Engineer: The site on this STAS domain-containing protein from Alphaproteobacteria is mostly helical, with oily side chains lying among acids, bases and amides. How does a binder cover the oily patches without stranding the polar groups beside them?

The target is: MAEAADSRIVALPAIVDLDALDFVRDGLIEAVELGAVRVDASQVERVSTNALFMLVSAAETAKRNSVGFEISGASAPIKAAIDRLGLAHAFSGLMKG

The starting design, a 90-residue minibinder, is: MSDEELKELIKKFLKEVIKDEGLENEFSSDDEKELDRAAEIILEMAKENGFDILRSLVEKLSDSIKASNRKGQEVADKLKKAIDKLEKEQ

Here is the predicted structure of the unmutated complex.
């Protein structure tokens, strides 16, 4: 019984914009059915402001559905973008590492 | 309140978050289109999953708005009131 069957890893691409987030949204929908989602942000080189808003919305959706949600391996660029927008509190508790 | 009116209020709120961090000088017409799409998706998620997720989003993002930003706080309050009304209609 593999641990991966109880969660879905959604890997963010190097460039995270709204086109990329349609793909991530679909992955998050599937992950809600599995009971946990981990967003791998280790490869992110750029992220749009609007993509960050969508990530917060996705985390709230997961919470509403009692689905675990975490962001793992967040790269320096995505951390910098979060800080520049003053969103550190919105992402508090979601970030692993 | 119509879906379009609610979407526009969401956009207005998100713009206040952007302005509060001093990013409006880098905001292009392509960023406006992206913001419109983001607001649309946020509204769609709330309609499907419950408007309480939109209230939670507004509360979380409002923490990034300085207390001195009265317009940003006013827009956040208007959005929360709209959400309250919609929840009663559900």
């Amino acid at each position: 019984m593999a641990e991966a069957a109880d969660s879905r890893i959604v890997a963010l691409p190097a460039i995270v914009d709204l086109d990329a987030l349609d793909f991530v949204r679909d992955g998050l929908i599937e992950a809600v059915e599995l009971g946990a989602v981990r967003v791998d942000a280790s490869q992110v080189e750029r992220v749009s402001t609007n993509a960050l808003f969508m990530l917060v919305s996705a985390a709230e959706t997961a919470k509403r559905n009692s689905v675990g949600f975490e962001i793992s391996g967040a790269s320096a660029p995505i951390k910098a973008a979060i800080d520049r927008l003053g969103l550190a509190h919105a992402f508090s508790g979601l970030m692993k590492g | 309140m119509s879906d379009e009116e609610l979407k526009e209020l969401i956009k207005k709120f998100l713009k206040e978050v952007i302005k509060d961090e001093g990013l409006e000088n880098e905001f292009s017409s392509d960023d406006e289109k992206e913001l419109d799409r983001a607001a649309e998706i946020i509204l769609e998620m709330a309609k499907e999953n419950g408007f309480d997720i939109l209230r939670s989003l507004v509360e979380k993002l409002s923490d990034s708005i300085k207390a001195s930003n009265r317009k940003g706080q006013e827009v956040a309050d208007k959005l929360k009131k709209a959400i309250d009304k919609l929840e009663k209609e559900q």

Analyst: We can follow that through trials, each compared with the best design so far. All structures and binding effects here are computed predictions, and none is a measurement.

Engineer: What happens with E34L? The binder's E34, in its second helix, rests against target L18 and N50.

Analyst: The replacement is predicted to be harmful, so it is dropped. No reliable bound arrangement emerges. Leucine cannot make glutamate's hydrogen bonds, which may matter beside a polar residue like target N50.

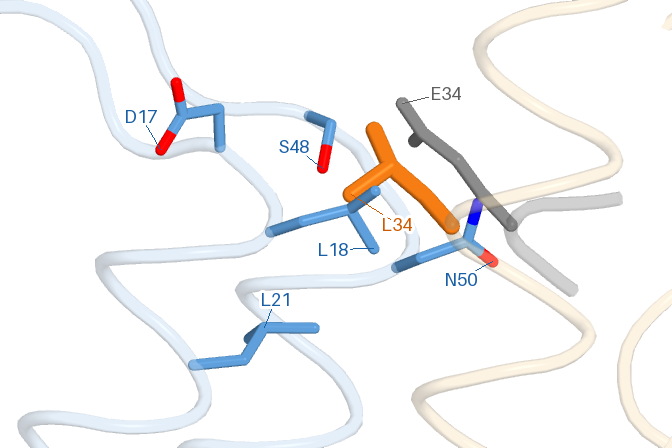
E34L is shown near target D17, L18, L21, S48 and N50, with the old side chain gray, the new one orange and target residues blue. Here and below, any dashes link polar atoms that lie close in one sampled model; the text follows the consensus of the predictions, so the two can differ.

Engineer: And A38V/S64L? Binder A38, in the second helix, touches target N50, while S64, in the third, grazes target L85, G86 and L87.

Analyst: Together they are predicted to be helpful, and both stay. V38 reaches target L21 as well as N50, and L64 sits against target G86, though binder M45 loses target T61. Larger nonpolar side chains probably fill spare room, but neither replacement can take the credit alone.

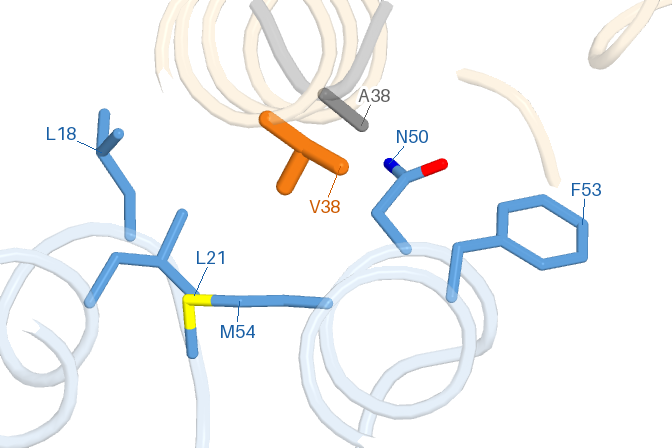
A38V is shown with target L21, N50, F53 and M54.

Engineer: What about M45F? That methionine, further along the second helix, lies against target S57 and A58.

Analyst: This one is predicted to be helpful and carries forward. Phenylalanine keeps those neighbours and adds target I29. A broad, rigid ring plausibly covers this patch better than a flexible chain.

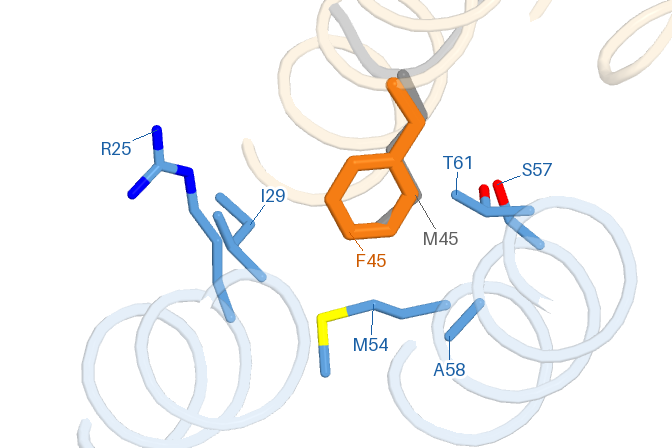
M45F is shown with target I29, S57 and A58.

Engineer: Binder D63, in the third helix, has no lasting contact with the target. What does D63E do?

Analyst: It is predicted to be harmless, with no clear gain, so D63 stays. The longer acid forms a hydrogen bond to target H89. Such a bond may do little more than replace one with water.

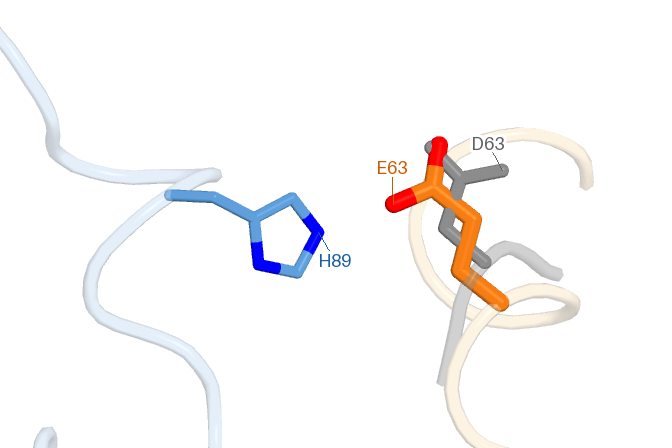
D63E is shown with target H89.

Engineer: How does V38G fare? The binder's valine now nestles against target L21, N50 and M54.

Analyst: It is predicted to be very harmful, and valine remains. Glycine only brushes target L21 and N50. Binder R37 also loses target L21, although E34 gains a backbone hydrogen bond to target N50. Removing the side chain likely leaves a cavity and loosens the helix.

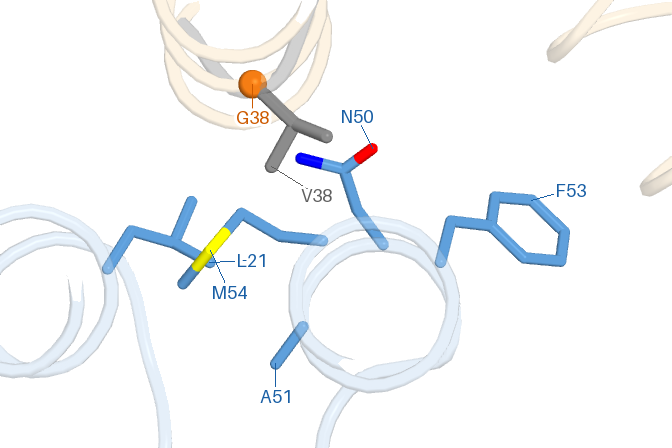
V38G is shown with target L21, N50 and M54.

Engineer: Take E34D/L61Q. Binder E34 now touches target D17, L18, L21 and N50, hydrogen bonding to S48, N50 and the L18 backbone. Binder L61, in the third helix, meets target F53.

Analyst: The pair is predicted to be strongly harmful and is discarded. The binder finds no dependable placement. Aspartate may be too short for those bonds, and glutamine may be too polar for the aromatic ring, but their effects cannot be separated.

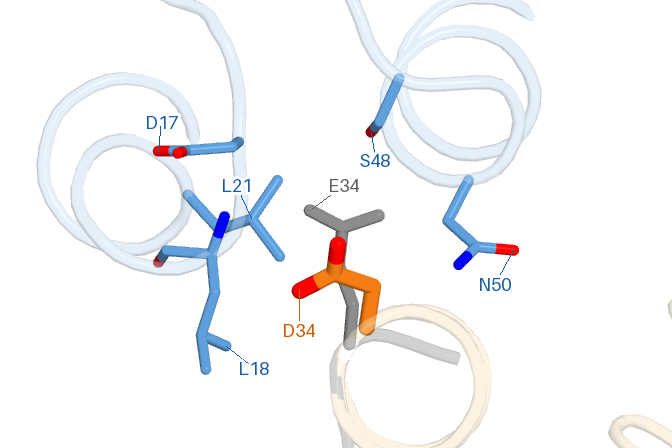
E34D is overlaid on the earlier design's pose, near target D17, L18, S48 and N50.

Engineer: What of R37E? This second-helix arginine leans on target L18 and L21 and forms a salt bridge with target D22, though target R25 is also close.

Analyst: Reversing the charge is predicted to be very harmful, so arginine stays. The complex has no trustworthy arrangement. An acid here would face target D22, and nearby R25 apparently does not compensate.

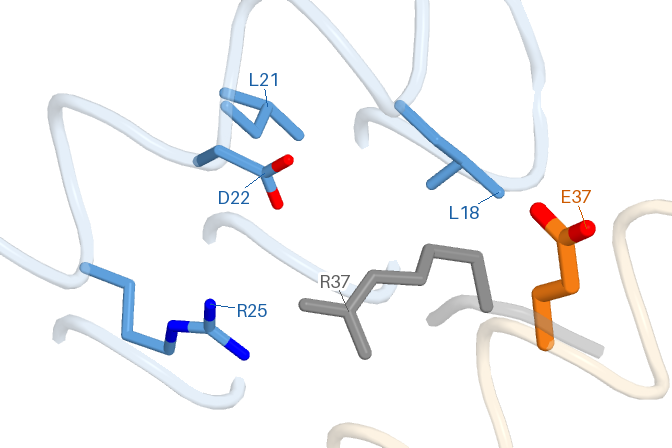
R37E is shown with target L18, L21, D22 and R25.

Engineer: And L35R, where the binder's second-helix leucine touches target N50?

Analyst: That is predicted to be helpful, and it joins the best design so far. Arginine touches the same N50 with no new salt bridge, so the contacts do not explain the gain. Perhaps a water-friendly tip suits this polar neighbourhood.

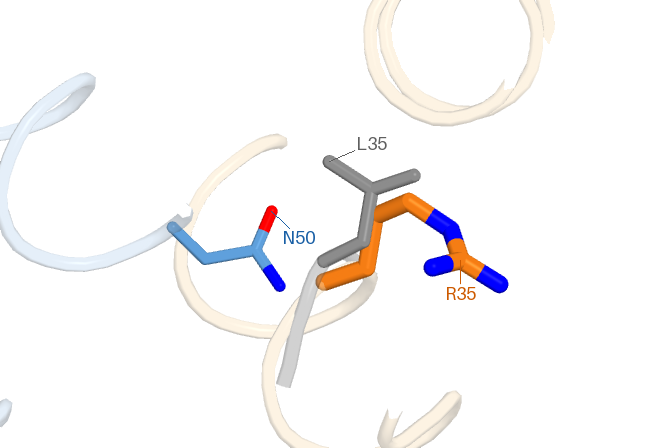
L35R is shown with target N50.

Engineer: Consider F27E/I42Q. Binder F27, in a loop, lies against target I15 and R46. Binder I42, in the second helix, skims target F53 and S57.

Analyst: The combination is predicted to be harmful, and neither is kept. Q42 hydrogen bonds to target S57, but E27 holds no steady contact, and binder N49 loses its backbone hydrogen bond to target R64. Lost nonpolar surface at either position could outweigh the new bond.

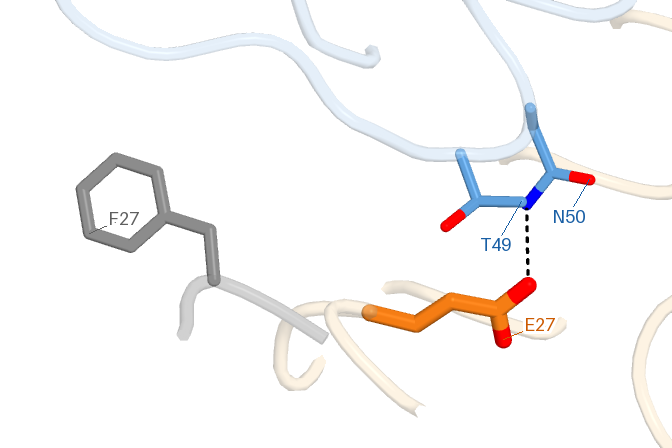
F27E is shown near target T49 and N50, with the old binder overlaid on the new pose.

Engineer: What does E34Y do? At this point the binder's glutamate touches target D17, L18 and N50 and hydrogen bonds to S48.

Analyst: Tyrosine is predicted to be very harmful and is rejected. Yet it keeps those contacts, adds packing on target L21 and S48, and hydrogen bonds to the backbone of target V16. Elsewhere, binder I42 gains target F53 while V38 loses target M54. The ring may disturb neighbouring packing, though the contacts alone do not explain so large a setback.

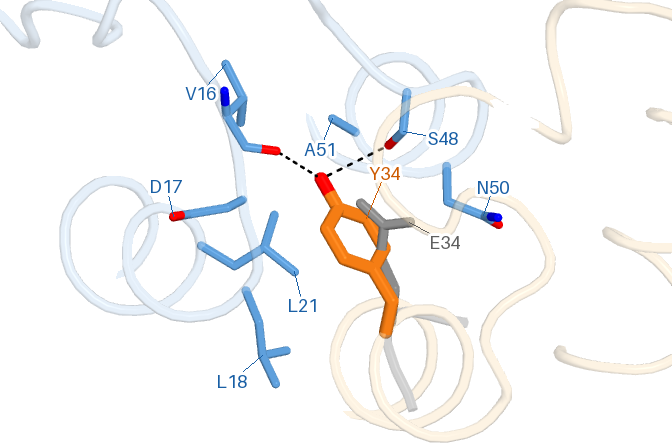
E34Y is shown with target V16, D17, L18, L21, S48 and N50.

Engineer: How about D52Y? Binder D52, in the third helix, rests against target R64 and forms a salt bridge with it.

Analyst: The effect is predicted to be severely harmful, and D52 remains. No convincing bound structure appears. Tyrosine removes the charge pair and adds bulk, and either could be responsible.

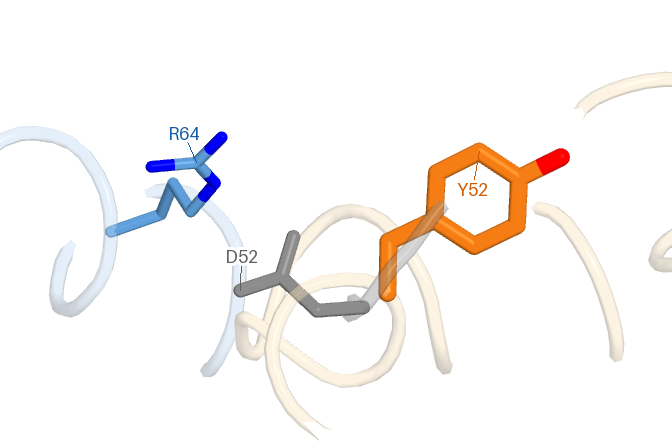
D52Y is overlaid on the earlier design's pose, beside target R64.

Engineer: And R37D? The binder's arginine currently touches target L21 and pairs with D22, still near R25.

Analyst: It too is predicted to be very harmful and is set aside. Aspartate only grazes target L18. Binder E34 loses target L18, and binder E44 loses its salt bridge with target R25. Both acids fare badly here, suggesting that this position needs a positive charge with enough reach for target D22.

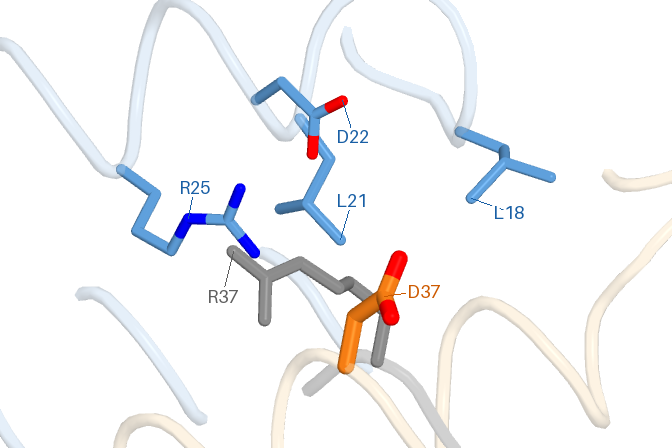
R37D is shown with target L18, L21, D22 and R25.

Engineer: What follows from I53N/L61E? In the binder's third helix, I53 sits against target E60, T61 and R64, and L61 against target F53.

Analyst: These are predicted to be highly harmful together, and both are dropped. The binding arrangement becomes uncertain. Burying polar groups in place of hydrocarbon is probably costly. Both variants with a polar residue at binder position 61 fare badly, but each carries another replacement.

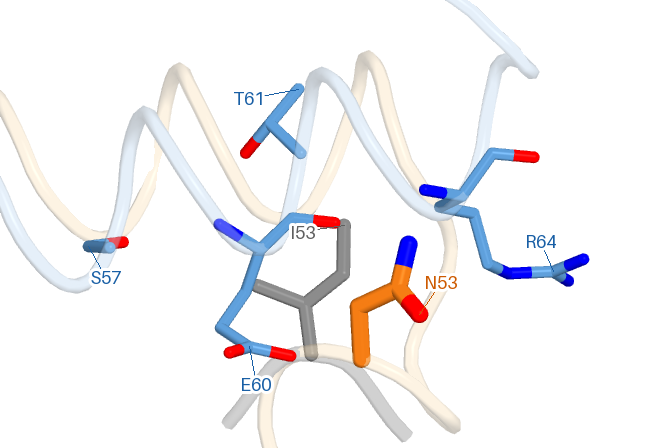
I53N is overlaid on the earlier design's pose, near target E60, T61 and R64.

Engineer: Binder I41, in the second helix, contacts target R25 and M54. What about I41P?

Analyst: Proline is predicted to be very harmful, so isoleucine stays. No reliable complex results. Proline lacks the backbone hydrogen that a helix needs, so it probably distorts a segment carrying much of the interface.

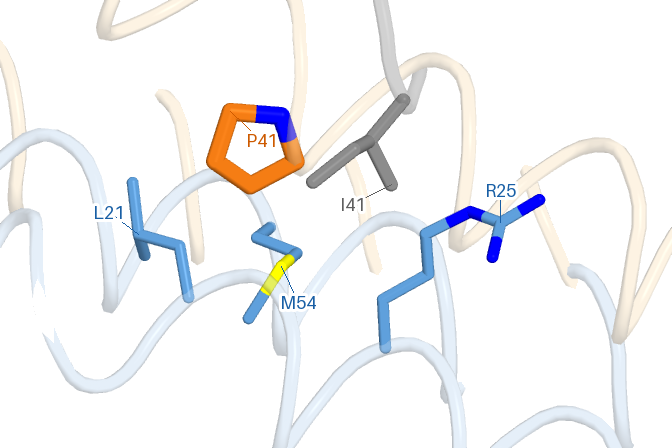
I41P is shown near target L21, R25 and M54, overlaid on the earlier design's pose.

Engineer: How does R35M/D52E turn out? Binder R35 touches target N50, and D52 has its salt bridge with target R64.

Analyst: The pair is predicted to be very harmful and is not retained. M35 still touches target N50. E52 touches target R64 without the salt bridge, and binder N49 loses its backbone hydrogen bond to that arginine. Keeping the charge may not suffice if the length changes, although M35 could share the blame.

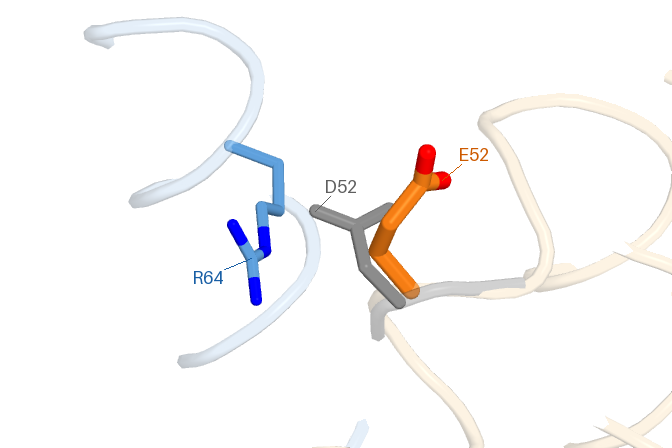
D52E is shown with target R64.

Engineer: And N49L? This second-helix asparagine touches target T61, hydrogen bonds to target N65, and makes the backbone hydrogen bond with target R64.

Analyst: Leucine is predicted to be strongly harmful, leaving N49 in place. It keeps target T61 but makes neither hydrogen bond. Binder I53 also loses target E60, and binder L64 loses target G86. The amide probably helps position this end of the helix and the next one.

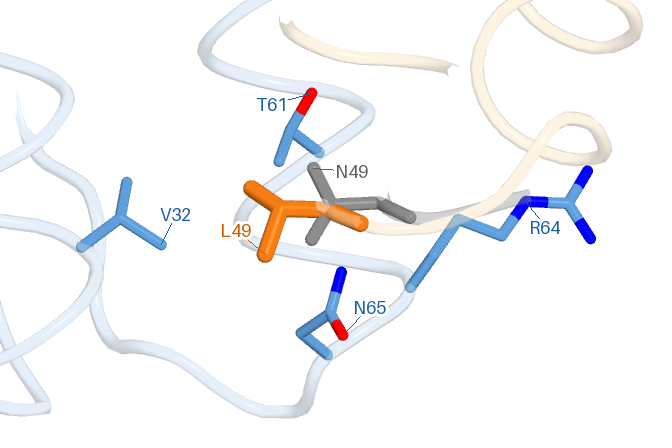
N49L is shown with target T61, R64 and N65.

Engineer: What happens with I53V, where the binder's isoleucine meets target E60, T61 and R64?

Analyst: The smaller side chain is predicted to be helpful and is adopted. Valine keeps the same neighbours. Farther away, binder F27 gains a backbone-to-backbone hydrogen bond with target V47 and packs against target P77 and A80, while binder E34 loses its packing with target N50. Less bulk may let the binder settle differently, but the local contacts offer no explanation.

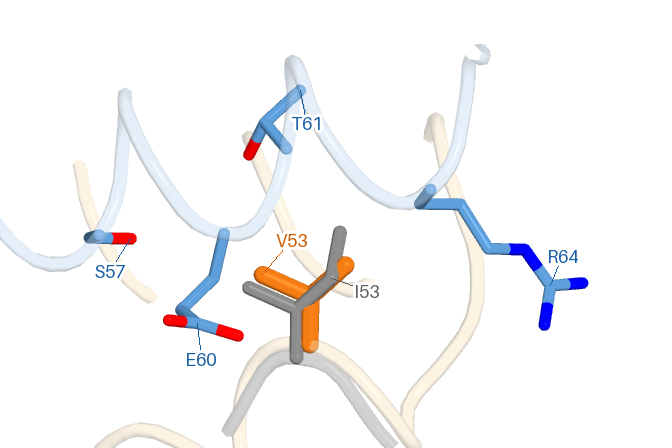
I53V is shown with target E60, T61 and R64.

Engineer: And E21R? Binder E21, in the first helix, lies against target L85.

Analyst: It is predicted to be harmless but no real improvement, so E21 stays. Arginine keeps that contact and hydrogen bonds to the backbones of target R84 and L85. Meanwhile, binder F27 shifts onto target R46, V47 and S48, losing its backbone bond and its contacts with P77 and A80. The gains and losses may cancel.

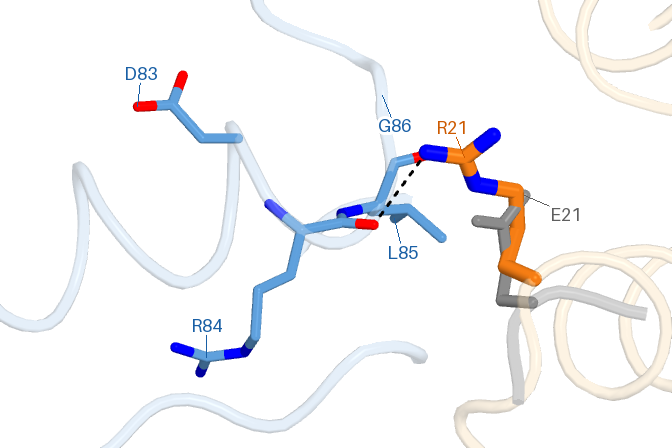
E21R is shown with target R84 and L85.

Engineer: Which design comes out best overall?

Analyst: The one carrying L35R/A38V/M45F/I53V/S64L. It is predicted to bind far better than the start, with a confidently modelled interface.

Its sequence is: MSDEELKELIKKFLKEVIKDEGLENEFSSDDEKERDRVAEIILEFAKENGFDVLRSLVEKLSDLIKASNRKGQEVADKLKKAIDKLEKEQ

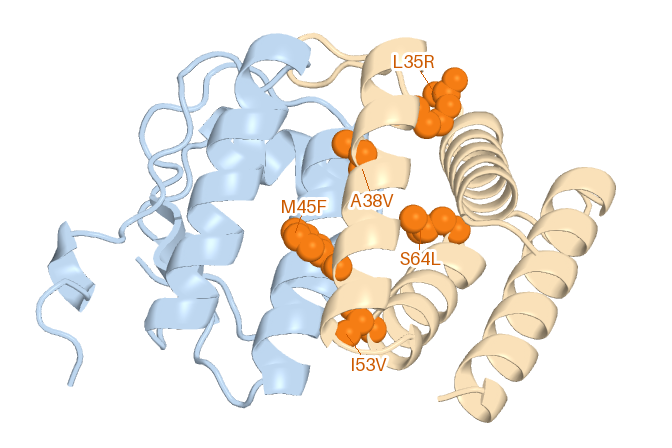
The final complex has the target in pale blue and the binder in pale orange, with side chains that differ from the start as orange spheres.

Engineer: So what does this target want from a binder?

Analyst: The predictions favor a nonpolar centre with precisely placed polar partners around it. Binder L14, V17, I18 and L61 gather around target F53, although none is tested alone. Binder V38 and I41 cover target M54, F45 reaches target I29, and L64 lies against target G86 and L87. Size is specific to each position, with an aromatic ring favored at binder position 45 and a compact valine at 53.

Among the binder's polar residues, they favor glutamate at 34 for target S48 and the L18 backbone, and arginine at 37 for target D22. They also favor asparagine at 49 for target N65, aspartate at 52 for target R64, and, for less clear reasons, arginine at 35.

They argue against acids at binder position 37, glycine at 38, proline at 41, and trading the polar side chains at 34, 49 or 52 for leucine or tyrosine. Extra hydrogen bonds alone, as at binder positions 21 and 63, bring no clear predicted gain.